# Tuning a nanobody against a DjlA N-terminal domain

The target is a co-chaperone DjlA N-terminal domain-containing protein from Rhodobacterales: MIRVNILQRNNKDKGGPPLPDLPHALTPEDCLIAVMMTVSLSDGQIRTSELLRIEEIVDHLPVFASYDADRIKQVSQTVFDLMSEEDGLDALFGLVRENLPNHLWETAYAMACDVAAADAVMREGELRLLEEIRYELNIDRLHAAAIERGARARHMTL

The binder starts as this 124-residue nanobody: EVQLVESGGGLVQPGGSLRLSCAASGRTSSTKAMGWYRQAPGKGRELVAGIFSSGSITGYADSVKGRFTISRDNAKNTLYLQMNSLRPEDTAVYYCAFGLELTEIFLDGDADYWGQGTLVTVSS

Predicted structure:
């Protein structure tokens, strides 16, 4: 696992896209990734398989067709930094509401459900976080139930 | 400027326990994450467990979750790895690592500071 240079030793804030230390610069795609990552961090414990799942989703979904995969690391650093702070989750949802178009809010919920469903047993913290995402992104209760059931159905094993 | 010294490795039977310690000295105030990596013979180095310097979030490799526990003692500036229910597959050199950024421990595996390692052998 080779380190990608997060800061680029010779590439500071020189005219490129802002580095993740300025969270208000999130693209809609960044917001989708950030929501998925909150699920991975929800119990205060991370599994490496969940991080790999997020990369897999980014590789396959049309919403990420032109997304720079190297940016996933920058978004991850931003989410990690926010989650280190006491009110960081609230701040993250504020950024998501500001930067993610409303028509993608159910998409964000669906992706969060897919990450949570990847495990055989859904953790209590993941369930609480899905409830919070539903409230923060104003997801209709019937739509949330349908999305949750669809995610579970896709992750059943034989 | 940060020095890390591991201890607690050794030979243990399957099902046994060991507790690894990592004593840190020097300027540790700027580190955001700490972790334990391991490297089995002929294999790459892998993250076993990591912890945010705040203590708020930990992470574990799937192969050790439920058996290993990472913790720290801020007063002693020491990182611990409690390893229970050890298996022969856990045989490796275990390295303590401290990172200036969280991604260095949890994503990159390219931490700024490394110890010299302590050998854990699980064999009957």
């Amino acid at each position: 696992m080779i380190r990608v240079n997060i800061l680029q030793r010779n590439n500071k804030d020189k005219g490129g896209p802002p580095l993740p230390d300025l969270p208000h610069a999130l693209t809609p795609e960044d917001c989708l990734i950030a929501v998925m990552m909150t699920v991975s961090l929800s119990d205060g414990q991370i599994r490496t398989s969940e991080l790999l799942r997020i990369e897999e989703i980014v590789d396959h979904l049309p919403v990420f067709a032109s997304y720079d995969a190297d940016r996933i690391k920058q978004v991850s650093q931003t989410v990690f930094d926010l989650m280190s702070e006491e009110d960081g989750l609230d701040a993250l949802f504020g950024l998501v509401r500001e930067n993610l178009p409303n028509h993608l809010w159910e998409t964000a919920y669906a992706m969060a459900c897919d990450v949570a469903a990847a495990d055989a047993v859904m953790r209590e913290g993941e369930l609480r976080l899905l409830e919070e995402i539903r409230y923060e992104l104003n997801i209709d209760r019937l739509h949330a139930a349908a999305i949750e059931r669809g995610a579970r159905a896709r992750h059943m094993t034989l | 400027e940060v020095q890390l010294v591991e201890s607690g490795g050794g030979l243990v039977q399957p099902g046994g326990s060991l507790r690894l310690s990592c004593a840190a000295s020097g300027r540790t105030s700027s580190t955001k994450a700490m972790g334990w990596y391991r490297q089995a013979p002929g294999k790459g180095r892998e993250l076993v467990a990591g912890i945010f310097s705040s203590g708020s979030i930990t992470g574990y490799a799937d192969s050790v979750k439920g058996r290993f526990t990472i913790s720290r003692d801020n007063a002693k500036n020491t990182l611990y790895l409690q390893m229970n229910s050890l298996r022969p597959e856990d045989t490796a050199v275990y390295y303590c690592a401290f990172g200036l950024e969280l991604t260095e421990i949890f994503l990159d595996g390219d931490a700024d500071y490394w110890g010299q390692g302590t050998l854990v052998t699980v064999s009957s």

The site on the target combines helical residues, including L41, L51, K73 and a stretch from S76 to S84, with loop residues such as G44, Q45 and I46. Numbering runs sequentially along each chain, without an antibody scheme. Nothing here is measured: every structure and outcome is computed. The starting nanobody cannot be placed on the target with confidence.

## I to M at position 57

If M replaces I in the binder's CDR2, is the predicted complex more or less stable? More stable. The binder now settles into place, with M57 against target L41, G44, Q45 and I46. Its long, flexible side chain probably fits this largely nonpolar patch better than branched isoleucine. This mutant becomes the best design so far.

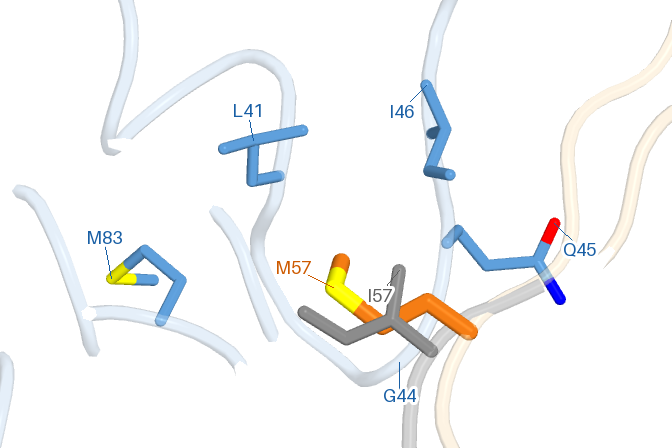
I to M at position 57, with the old side chain gray, the new one orange, and target L41, G44, Q45, I46 and M83 blue. Here and below, any dashes link polar atoms that lie close in one sampled model; only those that persist from model to model count as bonds in the text.

## D to L at position 108

How does this CDR3 replacement change the modelled interaction? It weakens it. Binder D108 forms a salt bridge with target K73, which leucine cannot do, and the mutant has no reliable pose. The charge pair appears to help anchor the loop, so D108 stays.

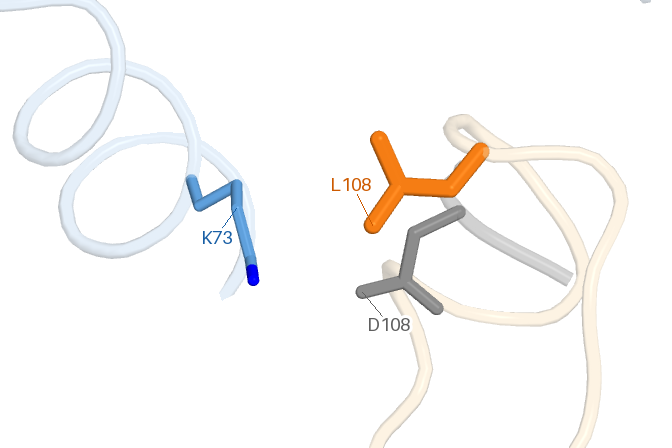
D to L at position 108, with target K73.

## M to R at position 57

What happens to predicted affinity with arginine here? It falls. The binder's M57 packing around target L41 and I46 gives way to an uncertain placement. Arginine is also long and flexible, but its charge probably suits this patch poorly. M57 is kept.

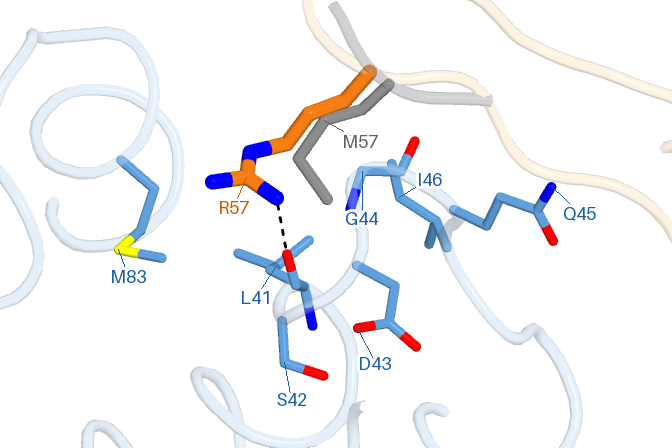
M to R at position 57, with target L41 through I46 and M83.

## F to W at position 52

Is this CDR2 mutant expected to bind any differently from the best design so far? Yes, far more weakly. Binder F52 rests against target I46, F80 and S84, whereas W52 leaves no dependable pose. The larger ring may simply not fit, and it is dropped.

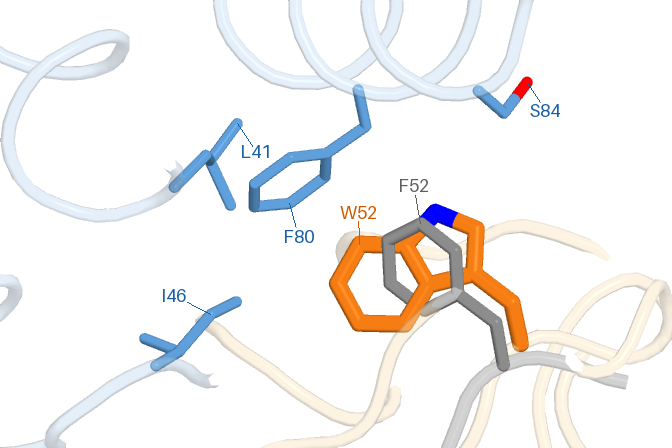
F to W at position 52, with target L41, I46, F80 and S84.

## L to A at position 102

With alanine in CDR3, is the computed complex more or less stable? More stable. Binder A102 still touches target F80, although leucine's backbone hydrogen bond to Q77 disappears, as does the contact of binder M57 with Q45. These losses do not explain the gain. A102 is carried forward.

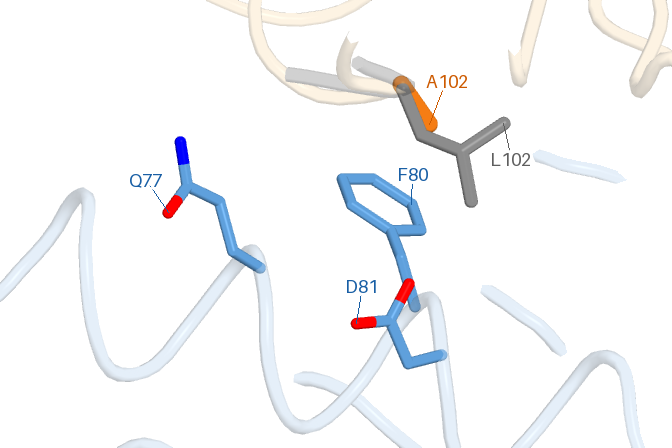
L to A at position 102, with target Q77, F80 and D81.

## K to D at position 32

How does reversing this CDR1 charge alter the predicted interaction? It weakens it. Binder K32 pairs with target D81, while D32 finds no lasting partner. Binder residues 102 and 103 gain backbone hydrogen bonds to Q77, but F52 leaves I46 and L107 leaves F80. The missing salt bridge is the likeliest cause, and K32 remains.

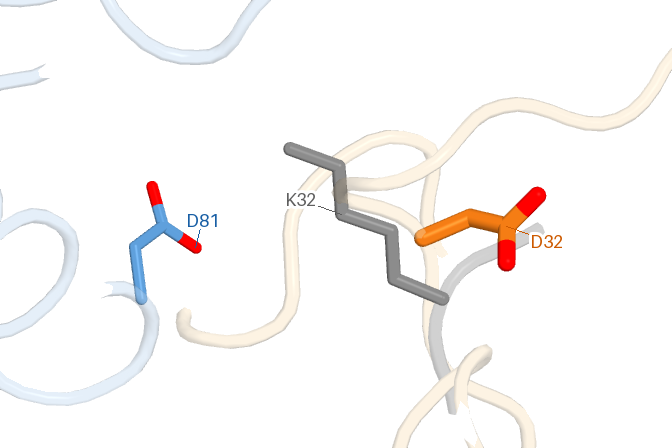
K to D at position 32, with target D81.

## T to I at position 103

What does this replacement do to modelled affinity? Affinity holds about steady. Binder T103 lies against target S76, Q77 and F80 and hydrogen-bonds to Q77. Isoleucine loses that bond but keeps the packing and reaches K73, while binder F106 takes over from L107 at F80. The changes seem to cancel, and T103 stays.

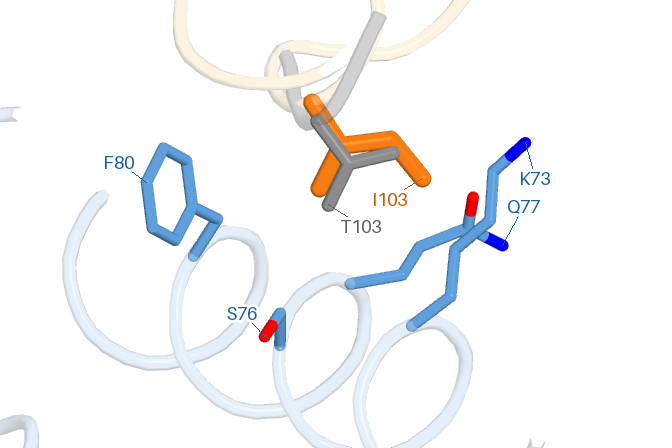
T to I at position 103, with target K73, S76, Q77 and F80.

## S to N at position 54

Is the binder predicted to hold the target any differently with asparagine here? Yes, more strongly. Binder S54 in CDR2 has no persistent contact, and the longer N54 just grazes target S84. Extra polar reach may help, though so faint a contact is a thin explanation. N54 joins the best design so far.

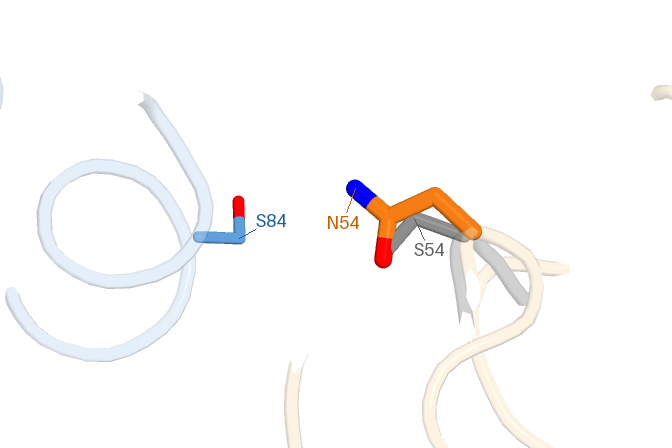
S to N at position 54, with target S84.

## E to F at position 101

Does phenylalanine in CDR3 make the modelled complex more or less stable? Less stable. Binder E101 touches target Q77 and sits near the like-charged D81, so removing its charge looks attractive. F101 still touches Q77, but the binder shifts and its K32 loses the salt bridge to D81, which may account for the decline. E101 is retained.

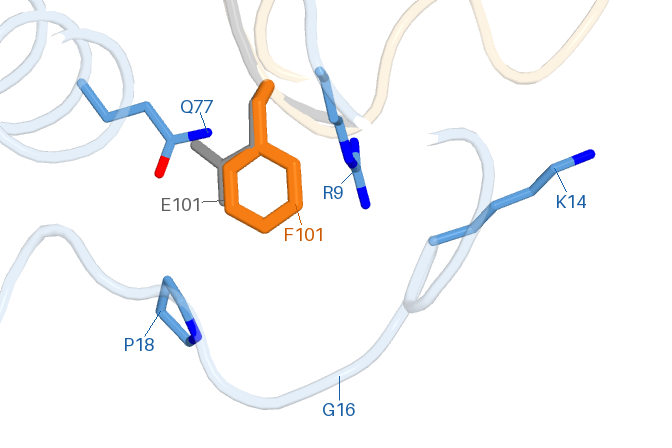
E to F at position 101, with the old binder laid onto the new pose and target R9, K14, G16, P18 and Q77 drawn.

## M to I at position 57

How does restoring isoleucine change the computed interaction? It weakens it. Binder M57 now spans target L41, G44, I46, M83 and S84, and the shorter I57 misses M83 and S84. Binder Y60 gains a backbone hydrogen bond with I46, but F52 loses touch with that residue. Methionine's reach seems to matter, and it stays.

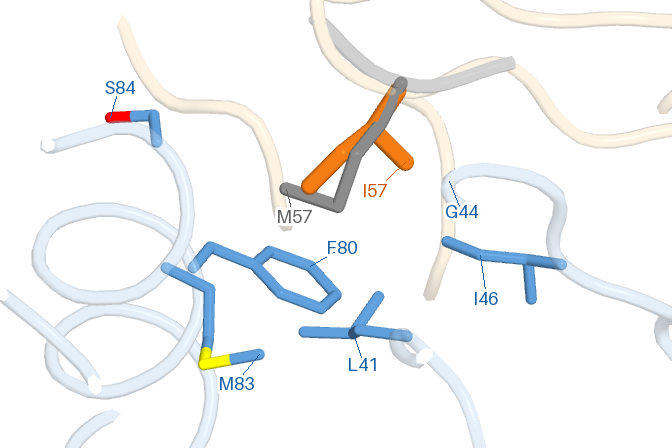
M to I at position 57, with target L41, G44, I46, F80, M83 and S84.

## T to L at position 58

What happens to expected affinity with leucine at this CDR2 position? It stays much the same. Binder T58 and L58 both hydrogen-bond backbone to backbone with target G44 and I46, which probably makes the side chain secondary. T58 is kept.

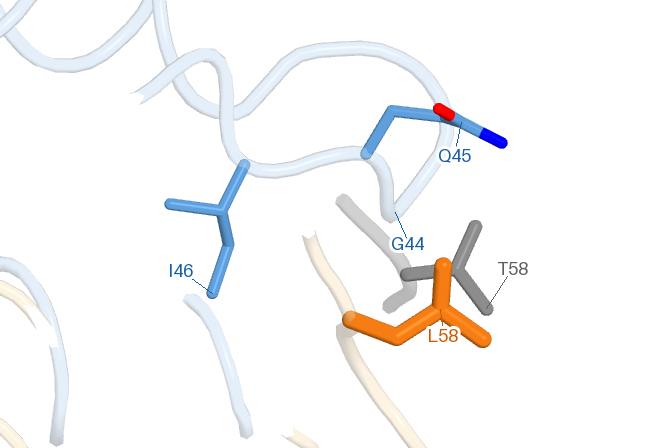
T to L at position 58, with target G44, Q45 and I46.

## F to I at position 52

Does isoleucine here make any difference to predicted binding? Yes, it makes it stronger. Binder I52 keeps phenylalanine's contact with target I46 but gives up F80 and S84. Binder L107 also leaves F80, while N54 gains a hydrogen bond to the S84 backbone. A smaller side chain may let CDR2 seat better, consistent with tryptophan's poor showing. I52 is carried forward.

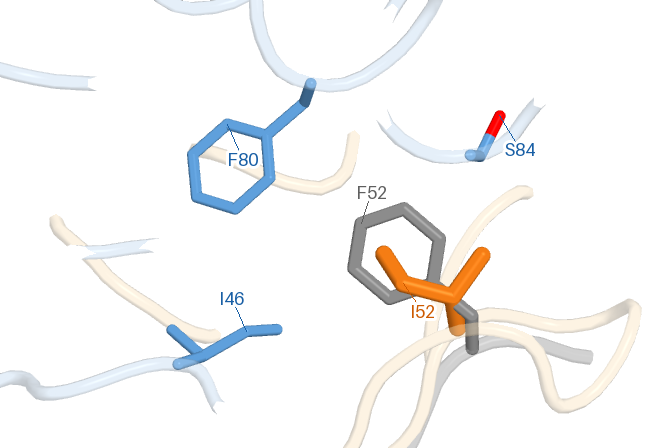
F to I at position 52, with target I46, F80 and S84.

## M to I at position 57, alongside I52

In this new setting, does I57 make the predicted complex more or less stable? Far less stable. It reaches only target L41 and G44, losing methionine's hold on I46, M83 and S84. Binder I52 also slips off I46, and S56 off S84. With a smaller residue at 52, the binder may depend even more on M57, which remains.

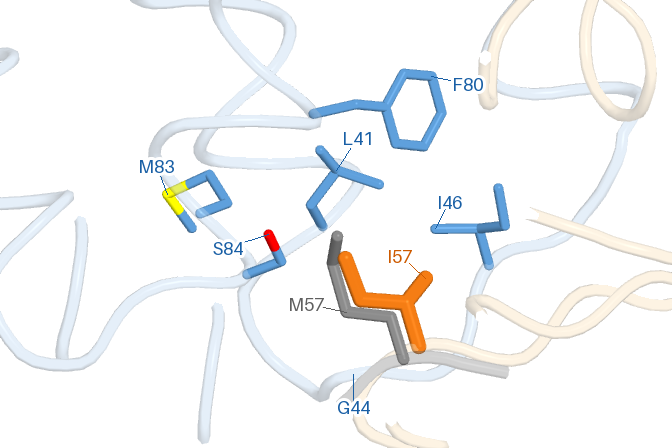
M to I at position 57 in the I52 binder, with target L41, G44, I46, F80, M83 and S84.

## E to R at position 101

How does a positive charge here affect the modelled interaction? It weakens it. Like glutamate, binder R101 touches target Q77, and it removes the like-charge pairing with D81 without forming a salt bridge. The contacts do not explain the loss, though both replacements tried here are bulkier than glutamate. E101 stays.

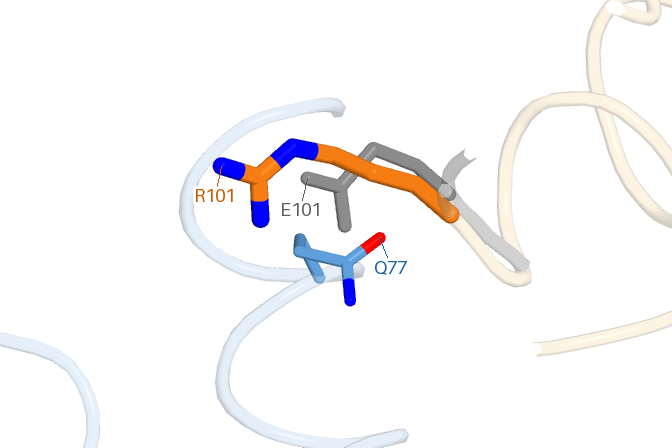
E to R at position 101, with target Q77.

## A to Y at position 102

What does tyrosine do to computed affinity? It leaves it about level. Binder Y102 keeps alanine's contact with target F80, packs against and hydrogen-bonds to D81, and adds a backbone hydrogen bond to Q77. Meanwhile, binder I52 trades I46 for S84, and S56 stops packing on S84. Gains and losses may offset each other, and A102 is kept.

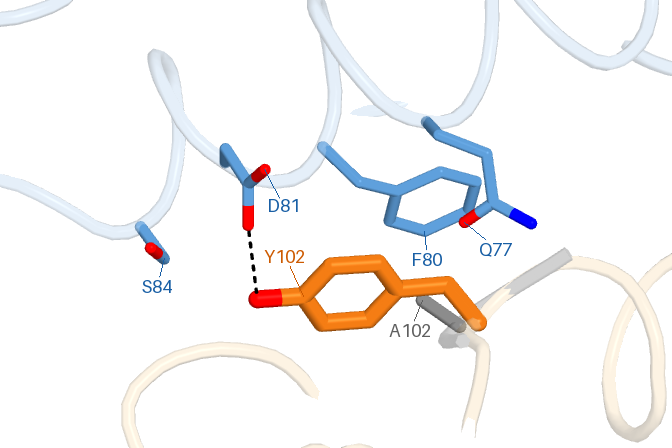
A to Y at position 102, with target Q77, F80, D81 and S84.

## What this target wants

The best design overall carries F to I at position 52, S to N at 54, I to M at 57 and L to A at 102. It has a confidently modelled interface and is predicted to bind far better than the start.

Its sequence is: EVQLVESGGGLVQPGGSLRLSCAASGRTSSTKAMGWYRQAPGKGRELVAGIISNGSMTGYADSVKGRFTISRDNAKNTLYLQMNSLRPEDTAVYYCAFGLEATEIFLDGDADYWGQGTLVTVSS

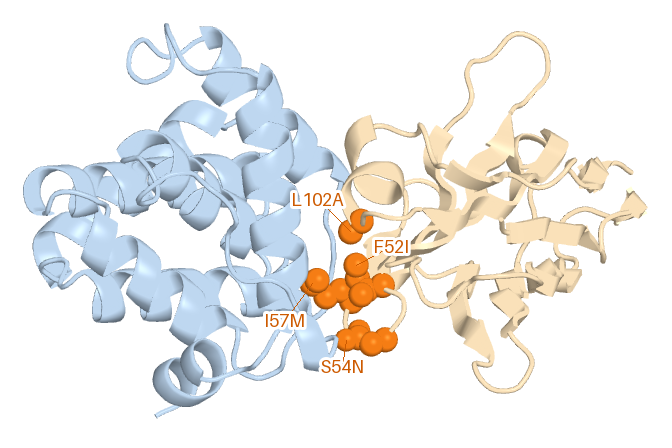
The whole final complex, with the target pale blue, the binder pale orange and side chains that differ from the start as orange spheres.

In the binder's CDR2, the predictions favor a long, flexible, uncharged M57 stretching from target L41 and I46 to M83 and S84, beside a compact hydrophobic I52. Polar N54 and S56 hydrogen-bond to the target's S84 backbone. Position 58 works through its own backbone and accepts T or L.

In the binder's CDR3, A102, T103 and F106 gather around target F80, and L107 meets L51. Position 102 does about equally well with A or Y but worse with L, so size alone is no guide, and 103 accepts T or I. The predictions also favor two charge pairs: a positive side chain at binder 32 for target D81, and a negative one at binder 108 for target K73.

They argue against breaking either pair, placing tryptophan at 52, or putting isoleucine or arginine at 57. They also favor E over F or R at binder position 101, despite the like charge of target D81 nearby.